Biochemist: The target is a helix-turn-helix transcriptional regulator from Alphaproteobacteria: MVNQDDDLLRRNKKMPHPTDVHVGHRLREVRIMRGLTQTQLGERLGISFQQVQKYEKGTNRIGSSRLWDMCGILDVPVSFFFEGLGDEKADDEKISRRALQLAKELDRIADDDVKTNFLQLLKVYNTN

The starting nanobody, numbered sequentially along its chain, is: EVQLVESGGRLVRTGGSLRLSCAASGFTFSDYYQGWFRQAPGKEREVVAAISGRFGVTWHADSVKGRFTISRDNAKNTVYLQMNSLKPEDTAVYYCAAISASEADNGPYKYWGQGTQVTVSS

Structure prediction before any mutation:
């Protein structure tokens, strides 16, 4: 039973949830960018720096009211903490900025037949 | 050794534009966070924009959001602050700063440039 295996894995938890890990990494990013130490952020939140460390590692889940307070203190929207969720698994295979820019230009081609032919030409050019 | 050198500060009229540059040496951009700070006379130094080295994530303070843009050119090891729609309250000394990811958990920004003066006149 595939669904029960997923449930058992979640219930047998010393492992943090991947979403909490991602949100924690985003918290660490913006804290550092804002120039705040973990102690300074903790002081603004009314918690210890050890609690901030746990949030940043994802080992303690950030409640919604706490996340709201963080948005105000760090001057970011709530969506900041969830941007890139799901993309971390592809980090080792990340697309270069140049390739992403080219993909955007291709998407602007209005004629779908032209777009398709261009993509087929690229496939022929790539021999490995 | 890490070195940061700002340039581009000058006198500009209200509504004008200006680009500050911060030439960096002695570190790999992907390992460092970089930020622009400013300090007006009699005020505390404040962060106005920052960029993550590894992923290029940017942050801008509400007071400058939509007017200032931080960016970087990895080939030139240079971070920029494009400043548009300048106001007299933007008058300050602007500093470039950096810190490595490994230093950042309990330390403030560690490396600082000399500062460059921006003056916005009416």
């Amino acid at each position: 039973m595939v669904n029960q295996d997923d449930d058992l894995l979640r219930r047998n938890k010393k492992m943090p949830h991947p979403t909490d890990v991602h949100v924690g990494h985003r918290l660490r990013e913006v804290r550092i960018m804002r120039g705040l130490t973990q102690t300074q952020l903790g002081e603004r939140l009314g918690i210890s720096f050890q609690q901030v460390q746990k949030y940043e590692k994802g080992t303690n889940r950030i409640g919604s009211s706490r996340l709201w307070d963080m948005c105000g203190i760090l001057d970011v929207p709530v969506s900041f903490f969830f941007e890139g969720l799901g993309d971390e698994k592809a980090d080792d295979e990340k697309i270069s900025r140049r390739a992403l820019q080219l993909a955007k230009e291709l998407d602007r081609i209005a004629d779908d037949d032209v777009k398709t032919n261009f993509l087929q030409l690229l496939k022929v050019y790539n021999t490995n | 050794e890490v070195q940061l050198v700002e340039s581009g500060g000058r006198l500009v009229r209200t509504g004008g534009s200006l680009r500050l540059s911060c030439a960096a040496s002695g570190f790999t951009f992907s390992d460092y966070y970089q930020g622009w700070f400013r300090q007006a006379p009699g005020k505390e130094r404040e962060v106005v924009a920052a960029i993550s080295g590894r992923f290029g994530v940017t942050w801008h303070a509400d007071s400058v959001k939509g007017r200032f843009t931080i960016s970087r050119d990895n080939a030139k090891n240079t971070v920029y602050l494009q400043m548009n729609s300048l106001k007299p309250e933007d008058t300050a000394v602007y500093y470039c700063a950096a810190i490595s990811a490994s230093e950042a958990d309990n330390g403030p920004y560690k490396y600082w440039g000399q500062g460059t003066q921006v003056t916005v006149s009416s």

Structural biologist: Every structure here is modelled, and every verdict on binding is a prediction from those models, not a measurement.

Biochemist: Take the binder mutations Tyr33Trp and Asp105Glu together. Do they help, hurt or change nothing?

Structural biologist: They are predicted to hurt badly. Tyr33, in CDR1, hydrogen-bonds to the target's Glu29 and rests against Glu29, Ile32 and Met33. Asp105, in CDR3, forms salt bridges with the target's Arg28 and Arg31. The variant has no reliable pose. Both replacements are larger and may not fit, but this step cannot separate their effects.

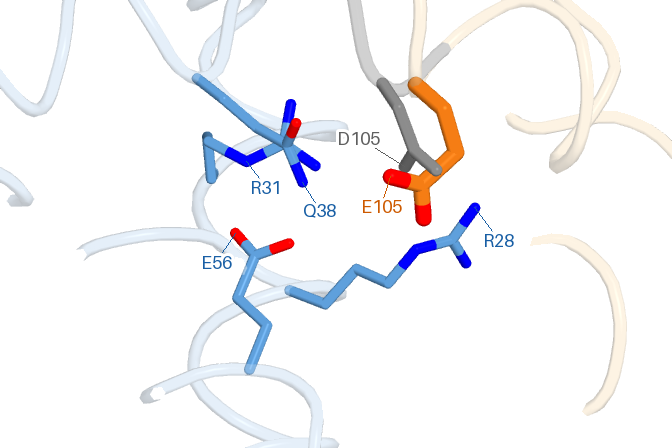
Asp105Glu overlaid on the parent pose, with the old side chain gray, the new one orange, and target Arg28, Arg31, Gln38 and Glu56 blue. In every panel, a dashed line is a polar contact in that particular model; the discussion ignores those that don't recur across predictions.

Biochemist: Which binds more tightly, the parent sequence or a variant with Val57Leu and Pro108Gly?

Structural biologist: The variant is predicted to, so it becomes the parent sequence. In CDR2, Val57 lies against the target's Met33 and Phe80, whereas the longer leucine reaches Arg26 and Glu29. In CDR3, Pro108 grazes target Thr37, and glycine grazes both Gly35 and Thr37. The gain could come from new packing, a freer loop or both.

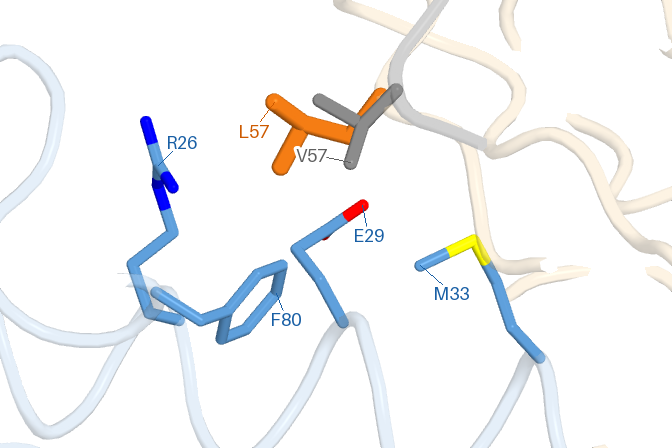
Val57Leu with target Arg26, Glu29, Met33 and Phe80.

Biochemist: Would Gln34Met improve, impair or maintain binding?

Structural biologist: It is expected to improve binding, and it is carried forward. Neither residue at this CDR1 position holds a steady target contact, and the binder's Ser52 loses its hydrogen bond to target Glu29, so the contacts don't explain the gain. This position usually faces a nanobody's core, where hydrophobic methionine may support the loop better.

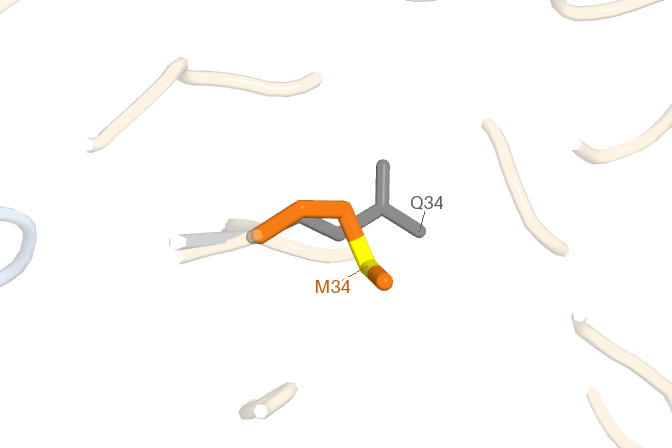
Gln34Met, with no target residue close enough to draw.

Biochemist: How would you rate Asp105His?

Structural biologist: As very harmful to predicted binding. Besides pairing with the target's Arg28 and Arg31, aspartate sits against target Gln38, their backbones hydrogen-bonded. The histidine variant cannot be placed with confidence. Negative charge probably suits this spot despite the target's nearby Glu56, and histidine doesn't supply it.

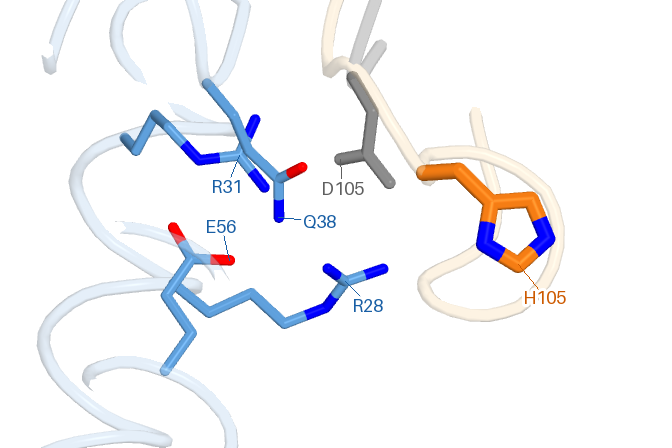
Asp105His with target Arg28, Arg31, Gln38 and Glu56.

Biochemist: Compare Tyr33Leu with the parent sequence. Which holds the target better?

Structural biologist: The parent sequence, by a wide predicted margin. Leucine is hydrophobic, but it has neither a hydroxyl for the target's Glu29 nor a broad ring to lay against Ile32 and Met33. No dependable pose emerges, so I can't tell which loss matters more.

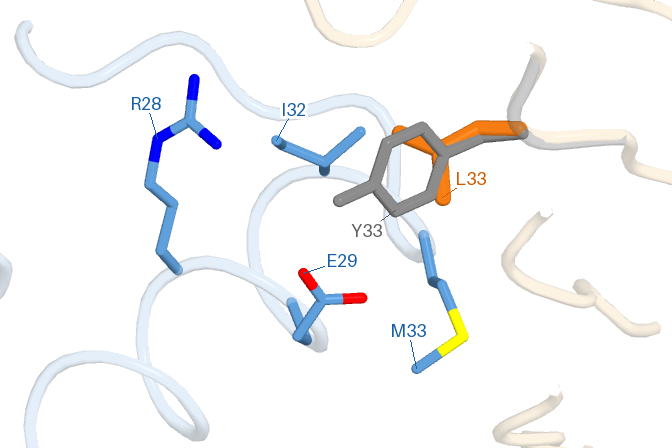
Tyr33Leu overlaid on the parent pose, with target Arg28, Glu29, Ile32 and Met33.

Biochemist: What is your estimate for Ala104Val?

Structural biologist: It is expected to impair binding severely. Ala104, in CDR3, nestles against the target's Ile32 while its backbone hydrogen-bonds to Arg31. With valine, the binder's placement is uncertain. A branched side chain may push this stretch of backbone away from the target.

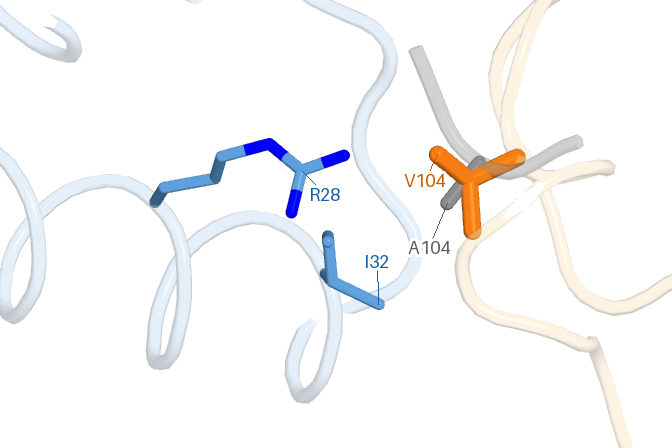
Ala104Val overlaid on the parent pose, with target Arg28 and Ile32.

Biochemist: Is Tyr33Lys helpful, harmful or neutral?

Structural biologist: Strongly harmful, the model predicts. Lysine could in principle pair with the target's Glu29, but no convincing complex forms. A flexible, charged chain is probably a poor substitute for a ring beside the target's hydrophobic Ile32 and Met33.

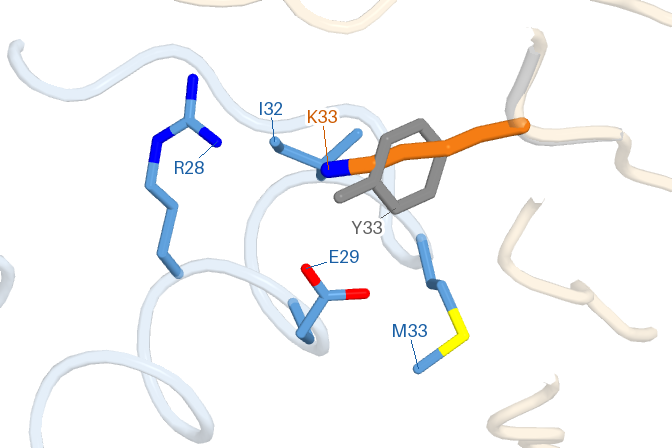
Tyr33Lys overlaid on the parent pose, with target Arg28, Glu29, Ile32 and Met33.

Biochemist: Between Ser102Thr and the parent sequence, which binds more tightly?

Structural biologist: The prediction favors the parent sequence, so serine stays. Neither residue at this CDR3 position touches the target consistently, leaving the loss unexplained by contacts. Threonine's extra methyl group might alter the loop's preferred shape.

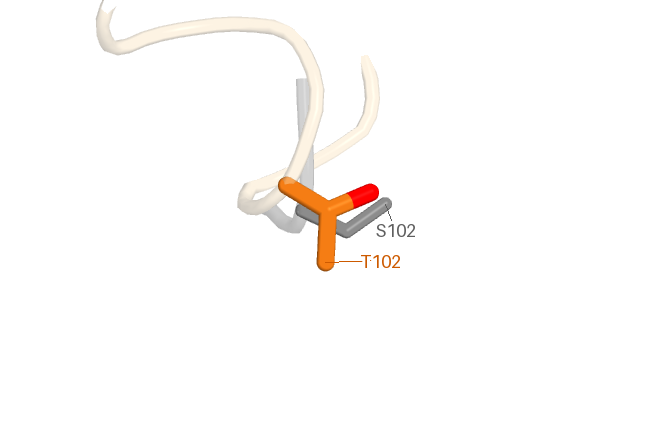
Ser102Thr, with the parent binder overlaid on the variant's pose and no target residue close enough to draw.

Biochemist: What would Ala50Pro with Ile51Trp do to binding?

Structural biologist: Predicted binding falls sharply. In CDR2, Ala50 sits against the target's Met33, which the binder's Ile51 only brushes. The variant has no trustworthy pose. Proline could disrupt the strand's hydrogen bonding and tryptophan could crowd the fold, so either might be responsible.

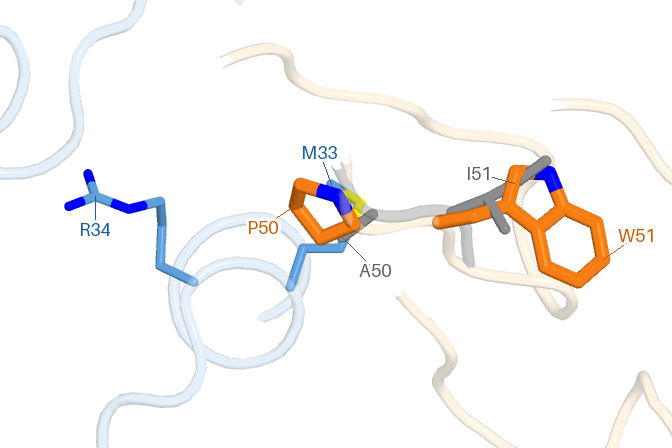
Ala50Pro and Ile51Trp overlaid on the parent pose, with target Met33 and Arg34.

Biochemist: Does Gly108Gln help, hurt or make no difference?

Structural biologist: It hurts predicted binding greatly. Glycine only skims the target's Gly35 and Thr37, while glutamine gains a hydrogen bond to Gln40. However, the binder's Asp105 loses its packing against target Gln38, along with its closeness to the like-charged Glu56. I infer that the loop shifts, at a cost the new bond cannot repay.

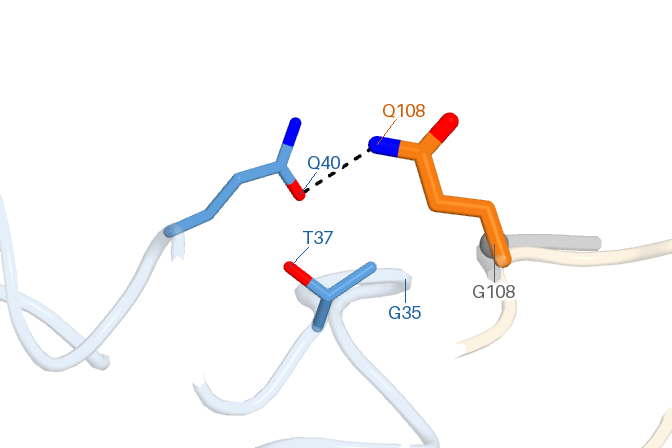
Gly108Gln with target Gly35, Thr37 and Gln40.

Biochemist: How does Ala50Tyr compare with the parent sequence?

Structural biologist: The parent sequence is predicted to bind far better. Alanine's methyl group already meets the target's Met33, and the tyrosine variant finds no clear placement. There is probably too little room for a ring.

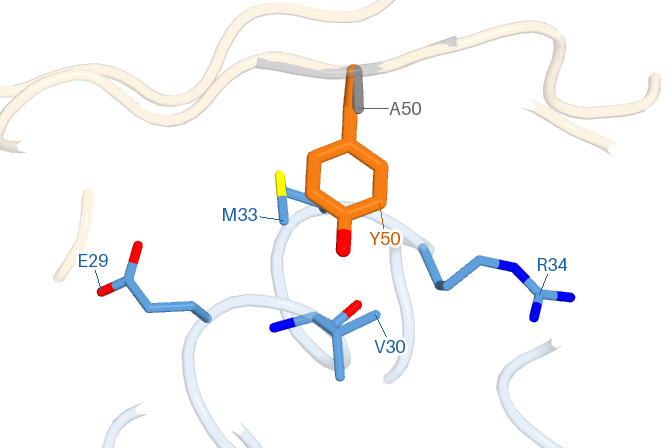
Ala50Tyr overlaid on the parent pose, with target Glu29, Val30, Met33 and Arg34.

Biochemist: Would Met34Ala with Asp105Ser strengthen, weaken or preserve binding?

Structural biologist: They are expected to weaken it drastically, and the pose is too uncertain to read. Serine lacks the charge that aspartate offers the target's Arg28 and Arg31. The binder's Met34 has no steady target contact, but shrinking it could leave an internal cavity. Both may contribute.

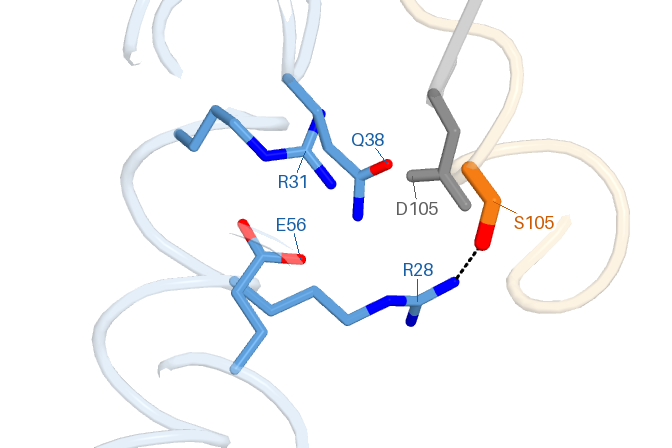
Asp105Ser with target Arg28, Arg31, Gln38 and Glu56.

Biochemist: How do you rate Phe55Asn?

Structural biologist: It is predicted to help, and it joins the parent sequence. Phe55, in CDR2, leans on the target's Glu29, which asparagine scarcely reaches. Reduced contact doesn't itself explain a gain, but a small polar residue may suit that charged neighbor better than a hydrophobic ring.

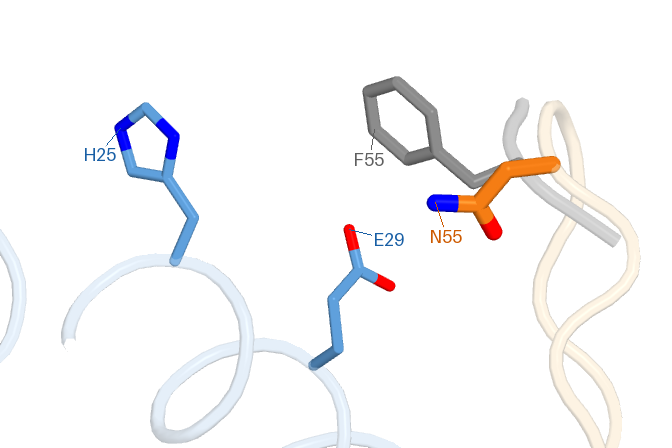
Phe55Asn with target His25 and Glu29.

Biochemist: Which is the tighter binder, Tyr33Asn with Ala101Val or the parent sequence?

Structural biologist: The parent sequence, by a large computed margin. The variant yields no credible pose. Asparagine is probably too short to reproduce tyrosine's contacts with the target's Glu29, Ile32 and Met33. Valine may disturb the hydrogen bond from the backbone of Ala101, in CDR3, to target Arg28. This step isolates neither mutation.

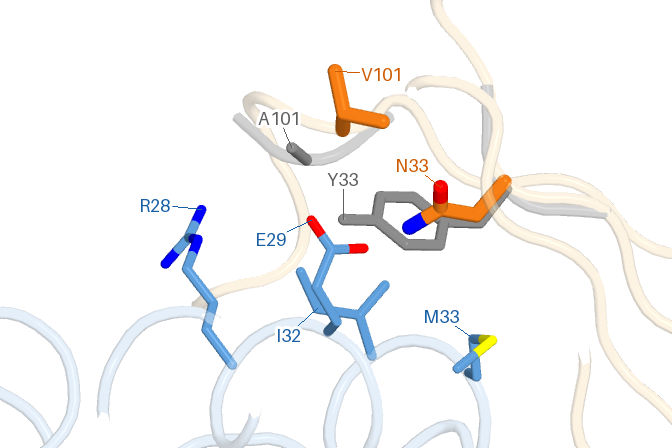
Tyr33Asn and Ala101Val overlaid on the parent pose, with target Arg28, Glu29, Ile32 and Met33.

Biochemist: What do you expect from Tyr33Asn with Asp105Gln?

Structural biologist: Much weaker predicted binding, with no well-defined complex. The binder gives up both the ring that meets the target's Ile32 and Met33 and the charge that pairs with Arg28 and Arg31. Neutral amides can hydrogen-bond, but that apparently isn't enough for this combination.

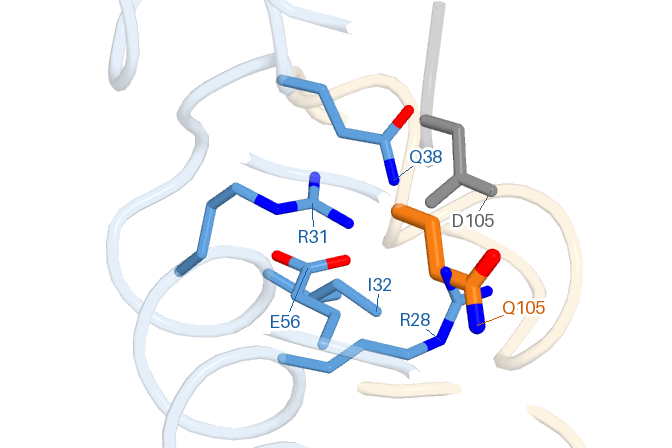
Asp105Gln overlaid on the parent pose, with target Arg28, Arg31, Ile32, Gln38 and Glu56.

Biochemist: Which design ranks best overall?

Structural biologist: The one carrying Gln34Met, Phe55Asn, Val57Leu and Pro108Gly. It is predicted to bind far better than the start, with a confidently modelled interface: EVQLVESGGRLVRTGGSLRLSCAASGFTFSDYYMGWFRQAPGKEREVVAAISGRNGLTWHADSVKGRFTISRDNAKNTVYLQMNSLKPEDTAVYYCAAISASEADNGGYKYWGQGTQVTVSS

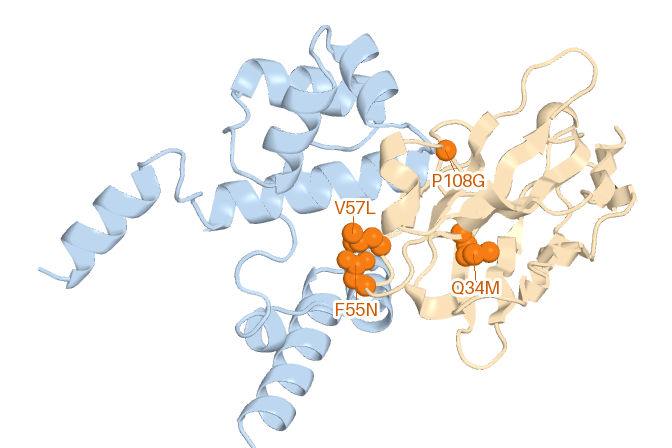
The final complex, with the target pale blue, the binder pale orange and side chains that differ from the start as orange spheres.

Biochemist: What does this target want from a binder?

Structural biologist: The predictions favor a close fit to its helix around Arg28 to Met33. Binder position 33 does best with tyrosine, offering a ring and a hydrogen bond, and 105 with aspartate, offering negative charge to the arginines. Small alanines suit binder positions 50 and 104.

The modelled interface also includes the binder's Ala101 backbone at target Arg28, Trp59 against target Met33, Arg34 and Asp75, the Asp62 backbone at target Asp75, and Tyr109 against target Met33 and Gly35, though no step tests these individually.

Elsewhere on the binder, the predictions favor Met34, Asn55, Ser102 and the pairing of Leu57 with Gly108. They argue against replacing Tyr33, removing the charge at 105, or adding bulk at 50, 104 or 108, even where that brings a new hydrogen bond.